# A helical minibinder against a HEAT repeat protein

How does a binder cover a surface that mixes large aromatic rings with acidic side chains? The rings favor nonpolar contact, while the carboxylates are costly to bury without polar partners. A helical site on a HEAT repeat domain-containing protein from Prolixibacteraceae poses this problem for a 76-residue minibinder.

Target sequence: MQSNKPDKNIKAKLFSADTATVVSALNSLKEEGNVSYLPILFDLLNSNPETEIEKEIIYILSNLKIKEAAPVMVEALQAPGYDSIRKKLTTACWQNGLDYKEFFPVFVDLVIQEDWETGFEAFTVIENMETFPGREVLDPVVDEIHKALKDAGEQKRYFLHEILVLIR

Starting binder: SAEEHMELIKIRLAAHYSKAIVLQLKAEAGGSSLDKLYDEIIDIIDEIYDIAHALDEEVKAEIKAEEALENGETNN

In silico complex, binder last:
Amino acid sequence: MQSNKPDKNIKAKLFSADTATVVSALNSLKEEGNVSYLPILFDLLNSNPETEIEKEIIYILSNLKIKEAAPVMVEALQAPGYDSIRKKLTTACWQNGLDYKEFFPVFVDLVIQEDWETGFEAFTVIENMETFPGREVLDPVVDEIHKALKDAGEQKRYFLHEILVLIR
Amino acid sequence: SAEEHMELIKIRLAAHYSKAIVLQLKAEAGGSSLDKLYDEIIDIIDEIYDIAHALDEEVKAEIKAEEALENGETNN
């Protein structure tokens, strides 16, 4: 039974005004962290933290190895209010190497809807998937890609065509 | 190794980013003399990508083989 309540002491330290205290709490999470801390890390990352704090959070997200973190990462990618960190979150997804296959359409939507550089990060997640979902999932996505290609800029067009090649 | 795999992903990523930039520059230039220049650059980027991709396929195969050996030794 996985608890979704974070340790109160660690949570309080994460929101300290003292950078050293925040970094210490982040280092503790590397050893004992679980998926329940991820929403807190997203909120902290979204708060425009000091560079040192930002780097530690990105390191944690980029090195997640618990498969249950994948749906939590994807939920954050779709969350209202996280626009400013969406690119950083997407980068962390391909860096942590978790299995995102069941969320394939979410990453294609990022390629279509976001700026081309955020879309590029989402494409990198897609390109590094070991397998793709079945045609029931892929065929509607192919239709969405063709619709998007009608008015895509050159960089976005390149990545959309590359997706079509990968899933052919 | 997993570290080698990650580095090869980064190289393929850099190739993709570079190609996307060059394709936009080619579209903006619109001239036949500049088209050949951009096409030559794209060919070089494609070669870099192909090398990194082939190496990464070898690294992924090595990782899978190592995992198979380790799983076969868990019977004690």

All structures here are computed, and the binding outcomes are judged from those models rather than measured. Each mutant is made from, and compared with, the best design so far, called the reference. Edits are always in the binder, whose first helix supplies most of the starting interface.

## Along the first helix

Q: Binder Lys10 rests against target Trp94, and binder Leu23 against target Tyr158. Does Lys10→Gly/Leu23→Phe improve predicted binding?

A: No, it makes it far worse. The model cannot place the binder reliably. Glycine removes a side chain and tends to weaken helices, while phenylalanine adds bulk; either could be responsible.

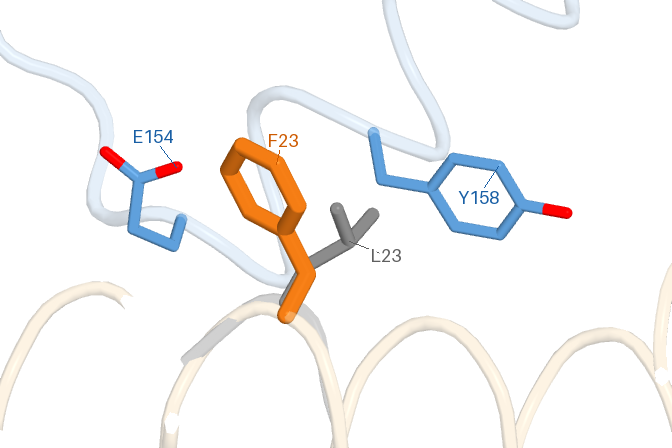
Leu23→Phe is overlaid on the earlier pose near target Glu154 and Tyr158, with the old side chain gray, the new one orange and target residues blue. Only one of the repeated predictions is pictured each time, with dashes for its possible hydrogen bonds; the description keeps to bonds found in a majority of the models.

Q: Binder Ala20 nestles among target Gln155, Tyr158 and Phe159. Is Lys10→Leu/Ala20→Lys, which also alters the contact with target Trp94, expected to stick better?

A: No, predicted binding is much worse, and no dependable pose emerges. Lysine may be too long for alanine's niche, but its effect cannot be separated from the edit at position 10.

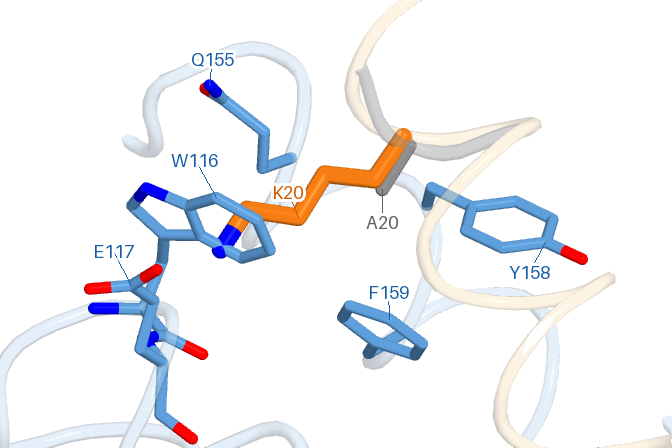
Ala20→Lys is overlaid on the earlier pose beside target Trp116, Gln155, Tyr158 and Phe159.

Q: Binder Tyr17 touches target Trp116 and Phe120 and hydrogen-bonds to Glu117. Is Tyr17→Val predicted to bind worse than the reference?

A: No, better, and it becomes the reference. Valine touches only target Phe120. Binder Gln24 gains a hydrogen bond to target Gln155, while binder Leu13, His16 and Ala20 lose some packing. The helix may settle differently, but these contacts do not clearly explain the gain.

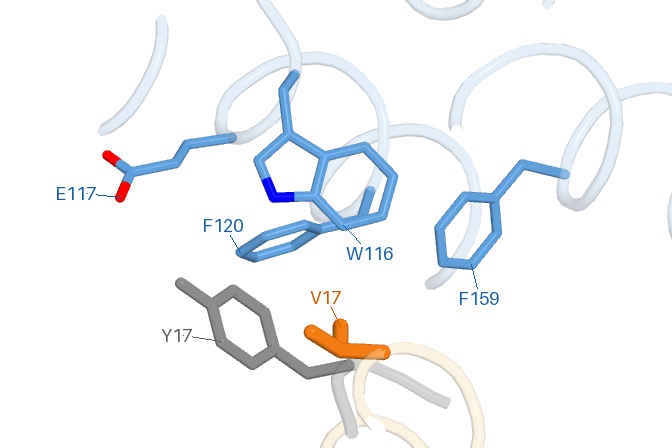
Tyr17→Val is shown with target Trp116, Glu117, Phe120 and Phe159.

Q: Binder Leu13 now touches just target Phe120. Is Leu13→Ala modelled to be at least as good as the reference?

A: Yes, it roughly matches it, so the reference stays. Alanine still reaches target Phe120, and binder His16 and Ala20 gain packing as Gln24 loses its hydrogen bond. Leucine's extra carbons apparently contribute little here.

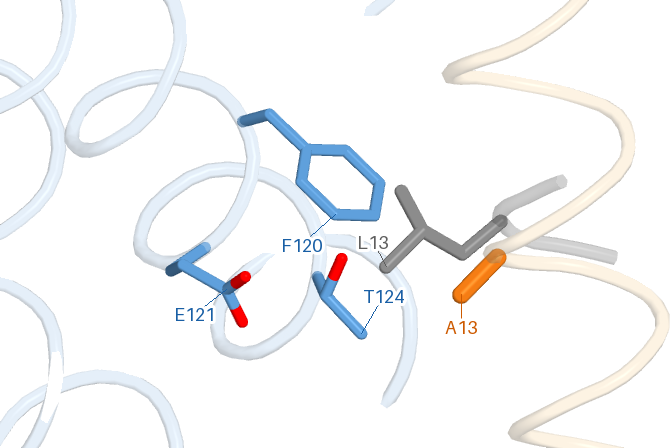
Leu13→Ala is shown with target Phe120, Glu121 and Thr124.

## The Trp94 patch and the second helix

Q: Binder Lys10 lies against target Trp94. Is predicted binding gained or reduced with Lys10→Val?

A: Greatly reduced. The binder adopts a different pose, with valine making no lasting target contact. Lysine's long, positively charged side chain may suit the tryptophan ring in a way that glycine, leucine and valine do not.

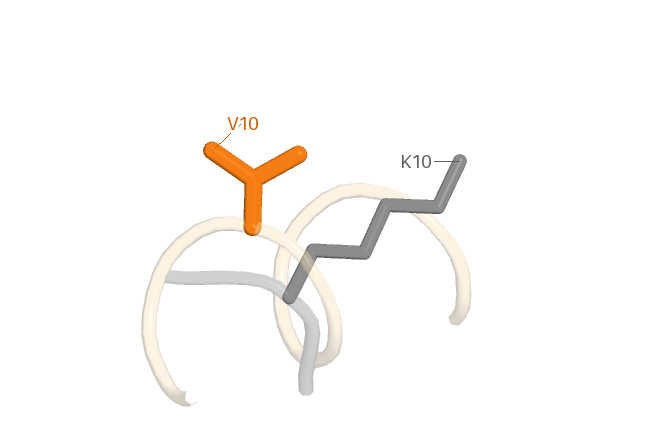
Lys10→Val is shown with the old binder overlaid on the new pose and no target residue near enough to draw.

Q: Binder Ile9 contacts target Trp94 and Asn128, while binder Lys64, on the second helix, grazes target Glu130. Does Ile9→Arg/Lys64→Glu make a better binder in the model?

A: No, a far worse one. The pose shifts, neither new residue holds a contact, and binder Met6 and Lys10 lose their grip on target Trp94. Lost nonpolar packing or repulsion between glutamates could each contribute.

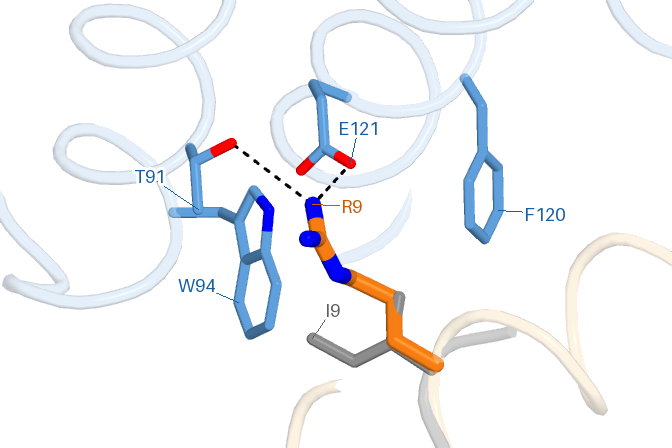
Ile9→Arg is shown near target Thr91, Trp94, Phe120 and Glu121, with the old binder overlaid on the new pose.

Q: Binder Lys19 leans on target Tyr158, and binder Tyr49 hydrogen-bonds to target Glu127. Does Lys19→Tyr/Tyr49→His improve predicted binding?

A: No, it worsens it sharply, leaving the pose uncertain. The pair removes a positive charge and shortens a hydrogen-bond donor, and this mutant cannot tell those effects apart.

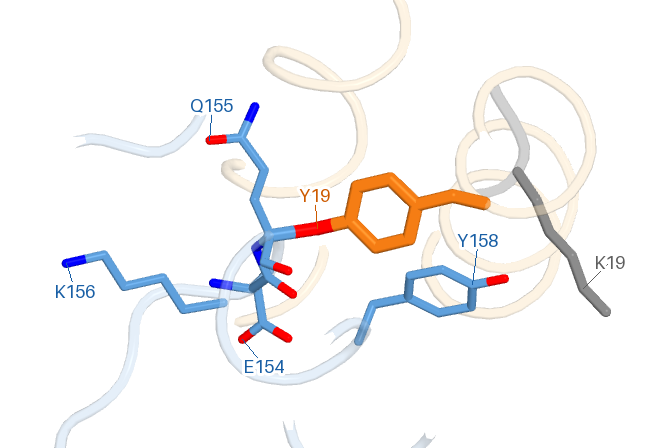
Lys19→Tyr is shown near target Glu154, Gln155, Lys156 and Tyr158.

## The face around Phe120

Q: Binder Leu13 sits against target Phe120. Would you expect Leu13→Arg to stick better?

A: No, predicted binding stays about where it was, and the reference is kept. Arginine touches target Trp94, Phe120 and Thr124, hydrogen-bonds to Thr124 and forms a salt bridge with Glu121. The cost of ordering and desolvating this flexible, charged side chain may cancel those gains.

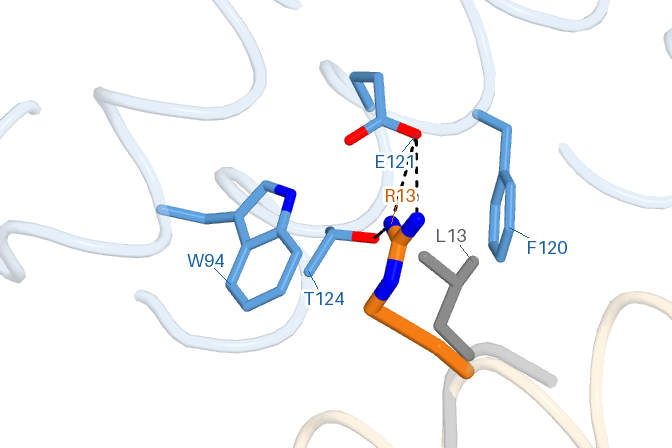
Leu13→Arg is shown with target Trp94, Phe120, Glu121 and Thr124.

Q: Binder His16 contacts target Phe123, Tyr158, Phe159 and Glu162, with hydrogen bonds to Glu127 and Tyr158. Is His16→Trp predicted to be worse than the reference?

A: Yes, far worse, and the model finds no convincing placement. Tryptophan is probably too large for this pocket, and its single ring nitrogen cannot reproduce histidine's hydrogen bonding.

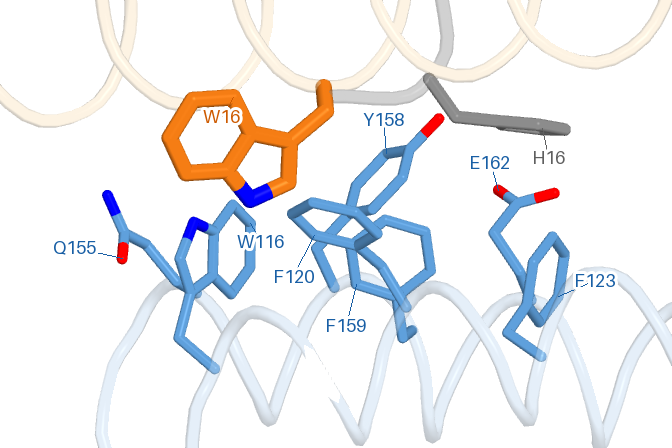
His16→Trp is overlaid on the earlier pose among target Phe120, Phe123, Tyr158, Phe159 and Glu162.

Q: Binder Val17 touches target Phe120. Does Val17→Leu at least equal the reference in predicted binding?

A: No, it falls far short. Leucine reaches target Trp116 as well as Phe120, and binder Leu13 gains packing, but binder Lys10 leaves target Trp94 and binder His16 leaves target Phe159. Size alone is no explanation, since the larger tyrosine keeps both those contacts; leucine's shape may seat the helix less well.

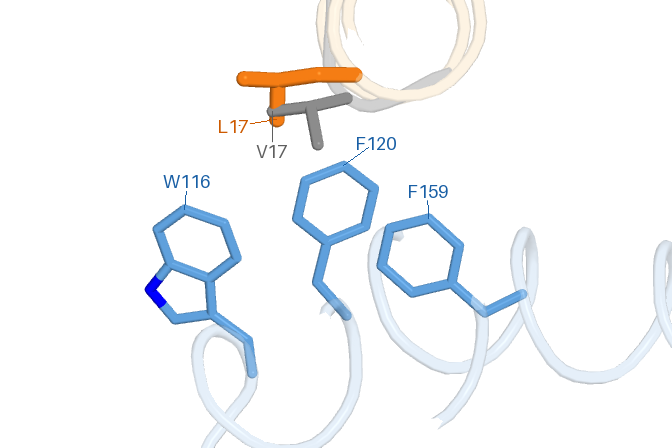
Val17→Leu is shown with target Trp116, Phe120 and Phe159.

Q: Binder Leu13 and Val17 both meet target Phe120. Is predicted binding gained or reduced with Leu13→Tyr/Val17→Tyr?

A: Gained, and this mutant becomes the reference. Binder Tyr13 lies against target Trp94, Phe120, Glu121 and Thr124 and hydrogen-bonds to Glu121. Binder Tyr17 recovers target Trp116 and the hydrogen bond to Glu117.

With position 17 restored, only Tyr13 differs from the start, so it accounts for the advance over that design. Its rigid ring and hydroxyl plausibly serve aromatic and acidic neighbors together. Whether Tyr17 beats valine alongside it is untested.

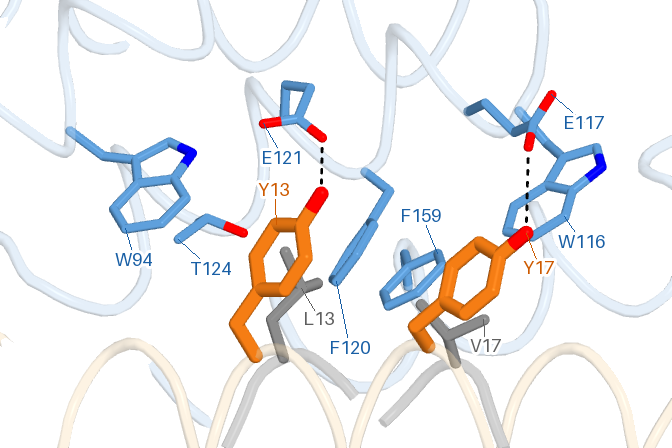
Leu13→Tyr/Val17→Tyr is shown with target Trp94, Trp116, Glu117, Phe120, Glu121 and Thr124.

## The rim of the interface

Q: Binder Tyr49 hydrogen-bonds to target Glu127. Does Tyr49→Asn make a better binder in the model?

A: No, it is about the same, and the reference stands. Asparagine keeps no steady target contact, and binder Arg12 loses its hydrogen bond to target Asn128. Tyr49 seems dispensable, perhaps because binder Arg12 and His16 also engage target Glu127.

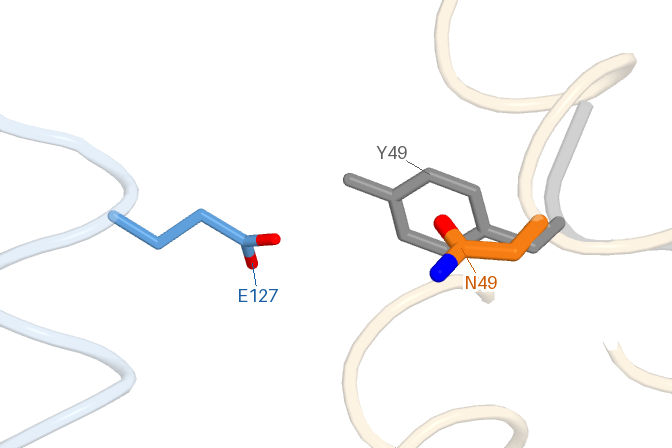
Tyr49→Asn is shown with target Glu127.

Q: Binder Lys10 contacts target Trp94, and binder Gln24 contacts target Glu154 and Gln155. Does Lys10→Phe/Gln24→Leu improve predicted binding?

A: No, it is far worse, with no trustworthy pose. This fits the other replacements of Lys10, though placing leucine beside polar residues may also cost something.

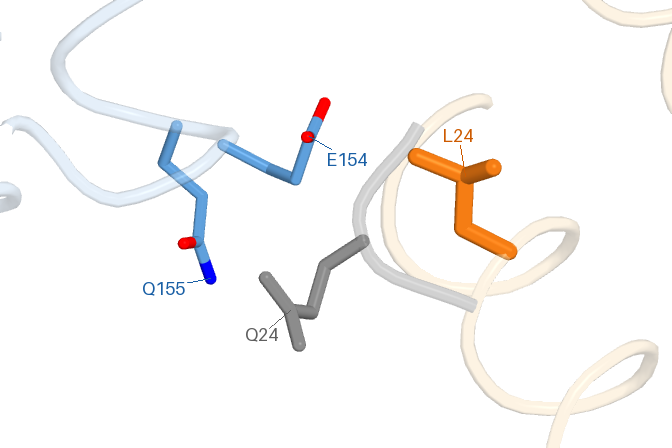
Gln24→Leu is overlaid on the earlier pose beside target Glu154 and Gln155.

Q: Binder Ala27 touches target Glu154. Is Ala27→Tyr expected to stick better?

A: No, predicted binding is roughly unchanged, so the edit is not kept. Tyrosine touches the same glutamate and finds no new partner, suggesting that its added bulk mostly faces solvent.

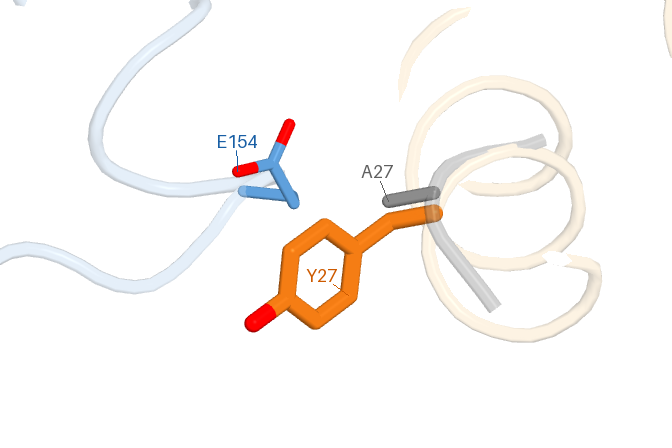
Ala27→Tyr is shown with target Glu154.

## Around Glu127 and Tyr158

Q: Binder Arg12 forms a salt bridge with target Glu127 and a hydrogen bond to Asn128, while binder His16 bonds to target Glu127 and Tyr158. Is Arg12→Phe/His16→Trp predicted to be worse than the reference?

A: Yes, much worse. In a different pose, phenylalanine meets target Trp116 and Gln155, and tryptophan retains only target Glu127. His16→Trp alone is already very damaging in an earlier reference, so the cost of losing Arg12 remains unknown.

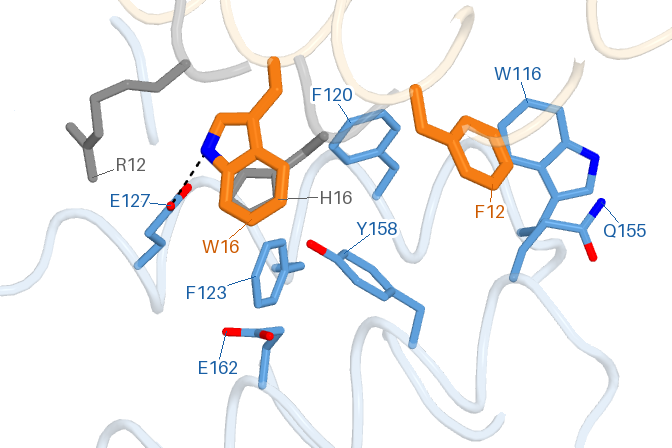
Arg12→Phe/His16→Trp is shown near target Trp116, Phe123, Glu127, Gln155 and Tyr158.

Q: Binder Lys19 lies along target Tyr158. Does Lys19→Glu at least match the reference in predicted binding?

A: No, it falls far short, and the binder's position becomes uncertain. Reversing the charge probably brings repulsion from an acidic surface that includes target Glu154 and Glu162.

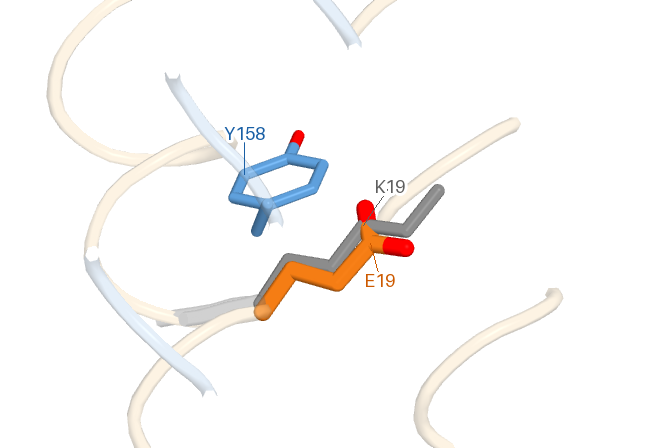
Lys19→Glu is overlaid on the earlier pose beside target Tyr158.

Q: Is predicted binding gained or reduced when Lys19→Leu alters that same contact with target Tyr158?

A: Reduced, though less severely than with glutamate. Leucine still touches the ring, while packing elsewhere rearranges, with binder Met6 leaving target Trp94. Nonpolar contact apparently replaces only part of lysine's contribution, and the positive charge may supply the rest.

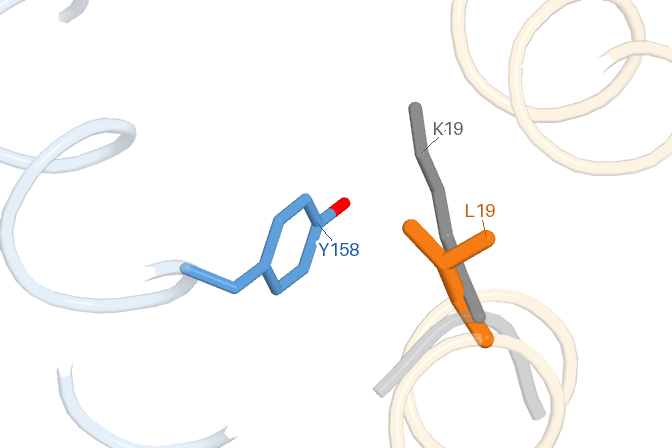
Lys19→Leu is shown with target Tyr158.

## The whole interface

The best design is the Leu13→Tyr/Val17→Tyr mutant, whose only net edit is Leu13→Tyr. It is predicted to bind far better than the start, with a confidently modelled interface.

Final binder: SAEEHMELIKIRYAAHYSKAIVLQLKAEAGGSSLDKLYDEIIDIIDEIYDIAHALDEEVKAEIKAEEALENGETNN

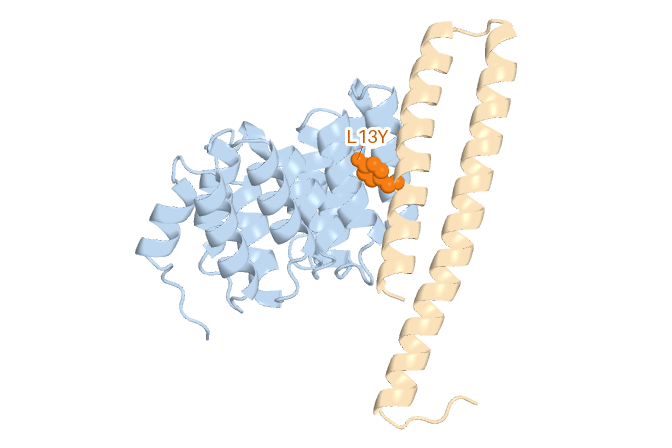
The final complex shows the target in pale blue, the binder in pale orange and the changed side chain, Tyr13, as orange spheres.

The predictions favor a helix that pairs aromatic packing with polar partners for the target's glutamates. At binder position 13 they favor tyrosine, spanning target Trp94, Phe120 and Glu121. They also favor keeping compact, hydrogen-bonding His16 between target Glu127 and Tyr158, and lysines at 10 and 19 against target Trp94 and Tyr158. Position 17 accommodates tyrosine or, alongside Leu13, valine.

Binder Ile9, Arg12, Ala20, Leu23 and Gln24 complete much of the contact surface, but change only in paired edits, so their individual needs are unresolved. Positions 27 and 49 tolerate the single edits tried.

The models argue against replacing Lys10, and against tryptophan at 16, leucine at 17, and glutamate or leucine at 19. Extra contacts alone do not ensure better predicted binding.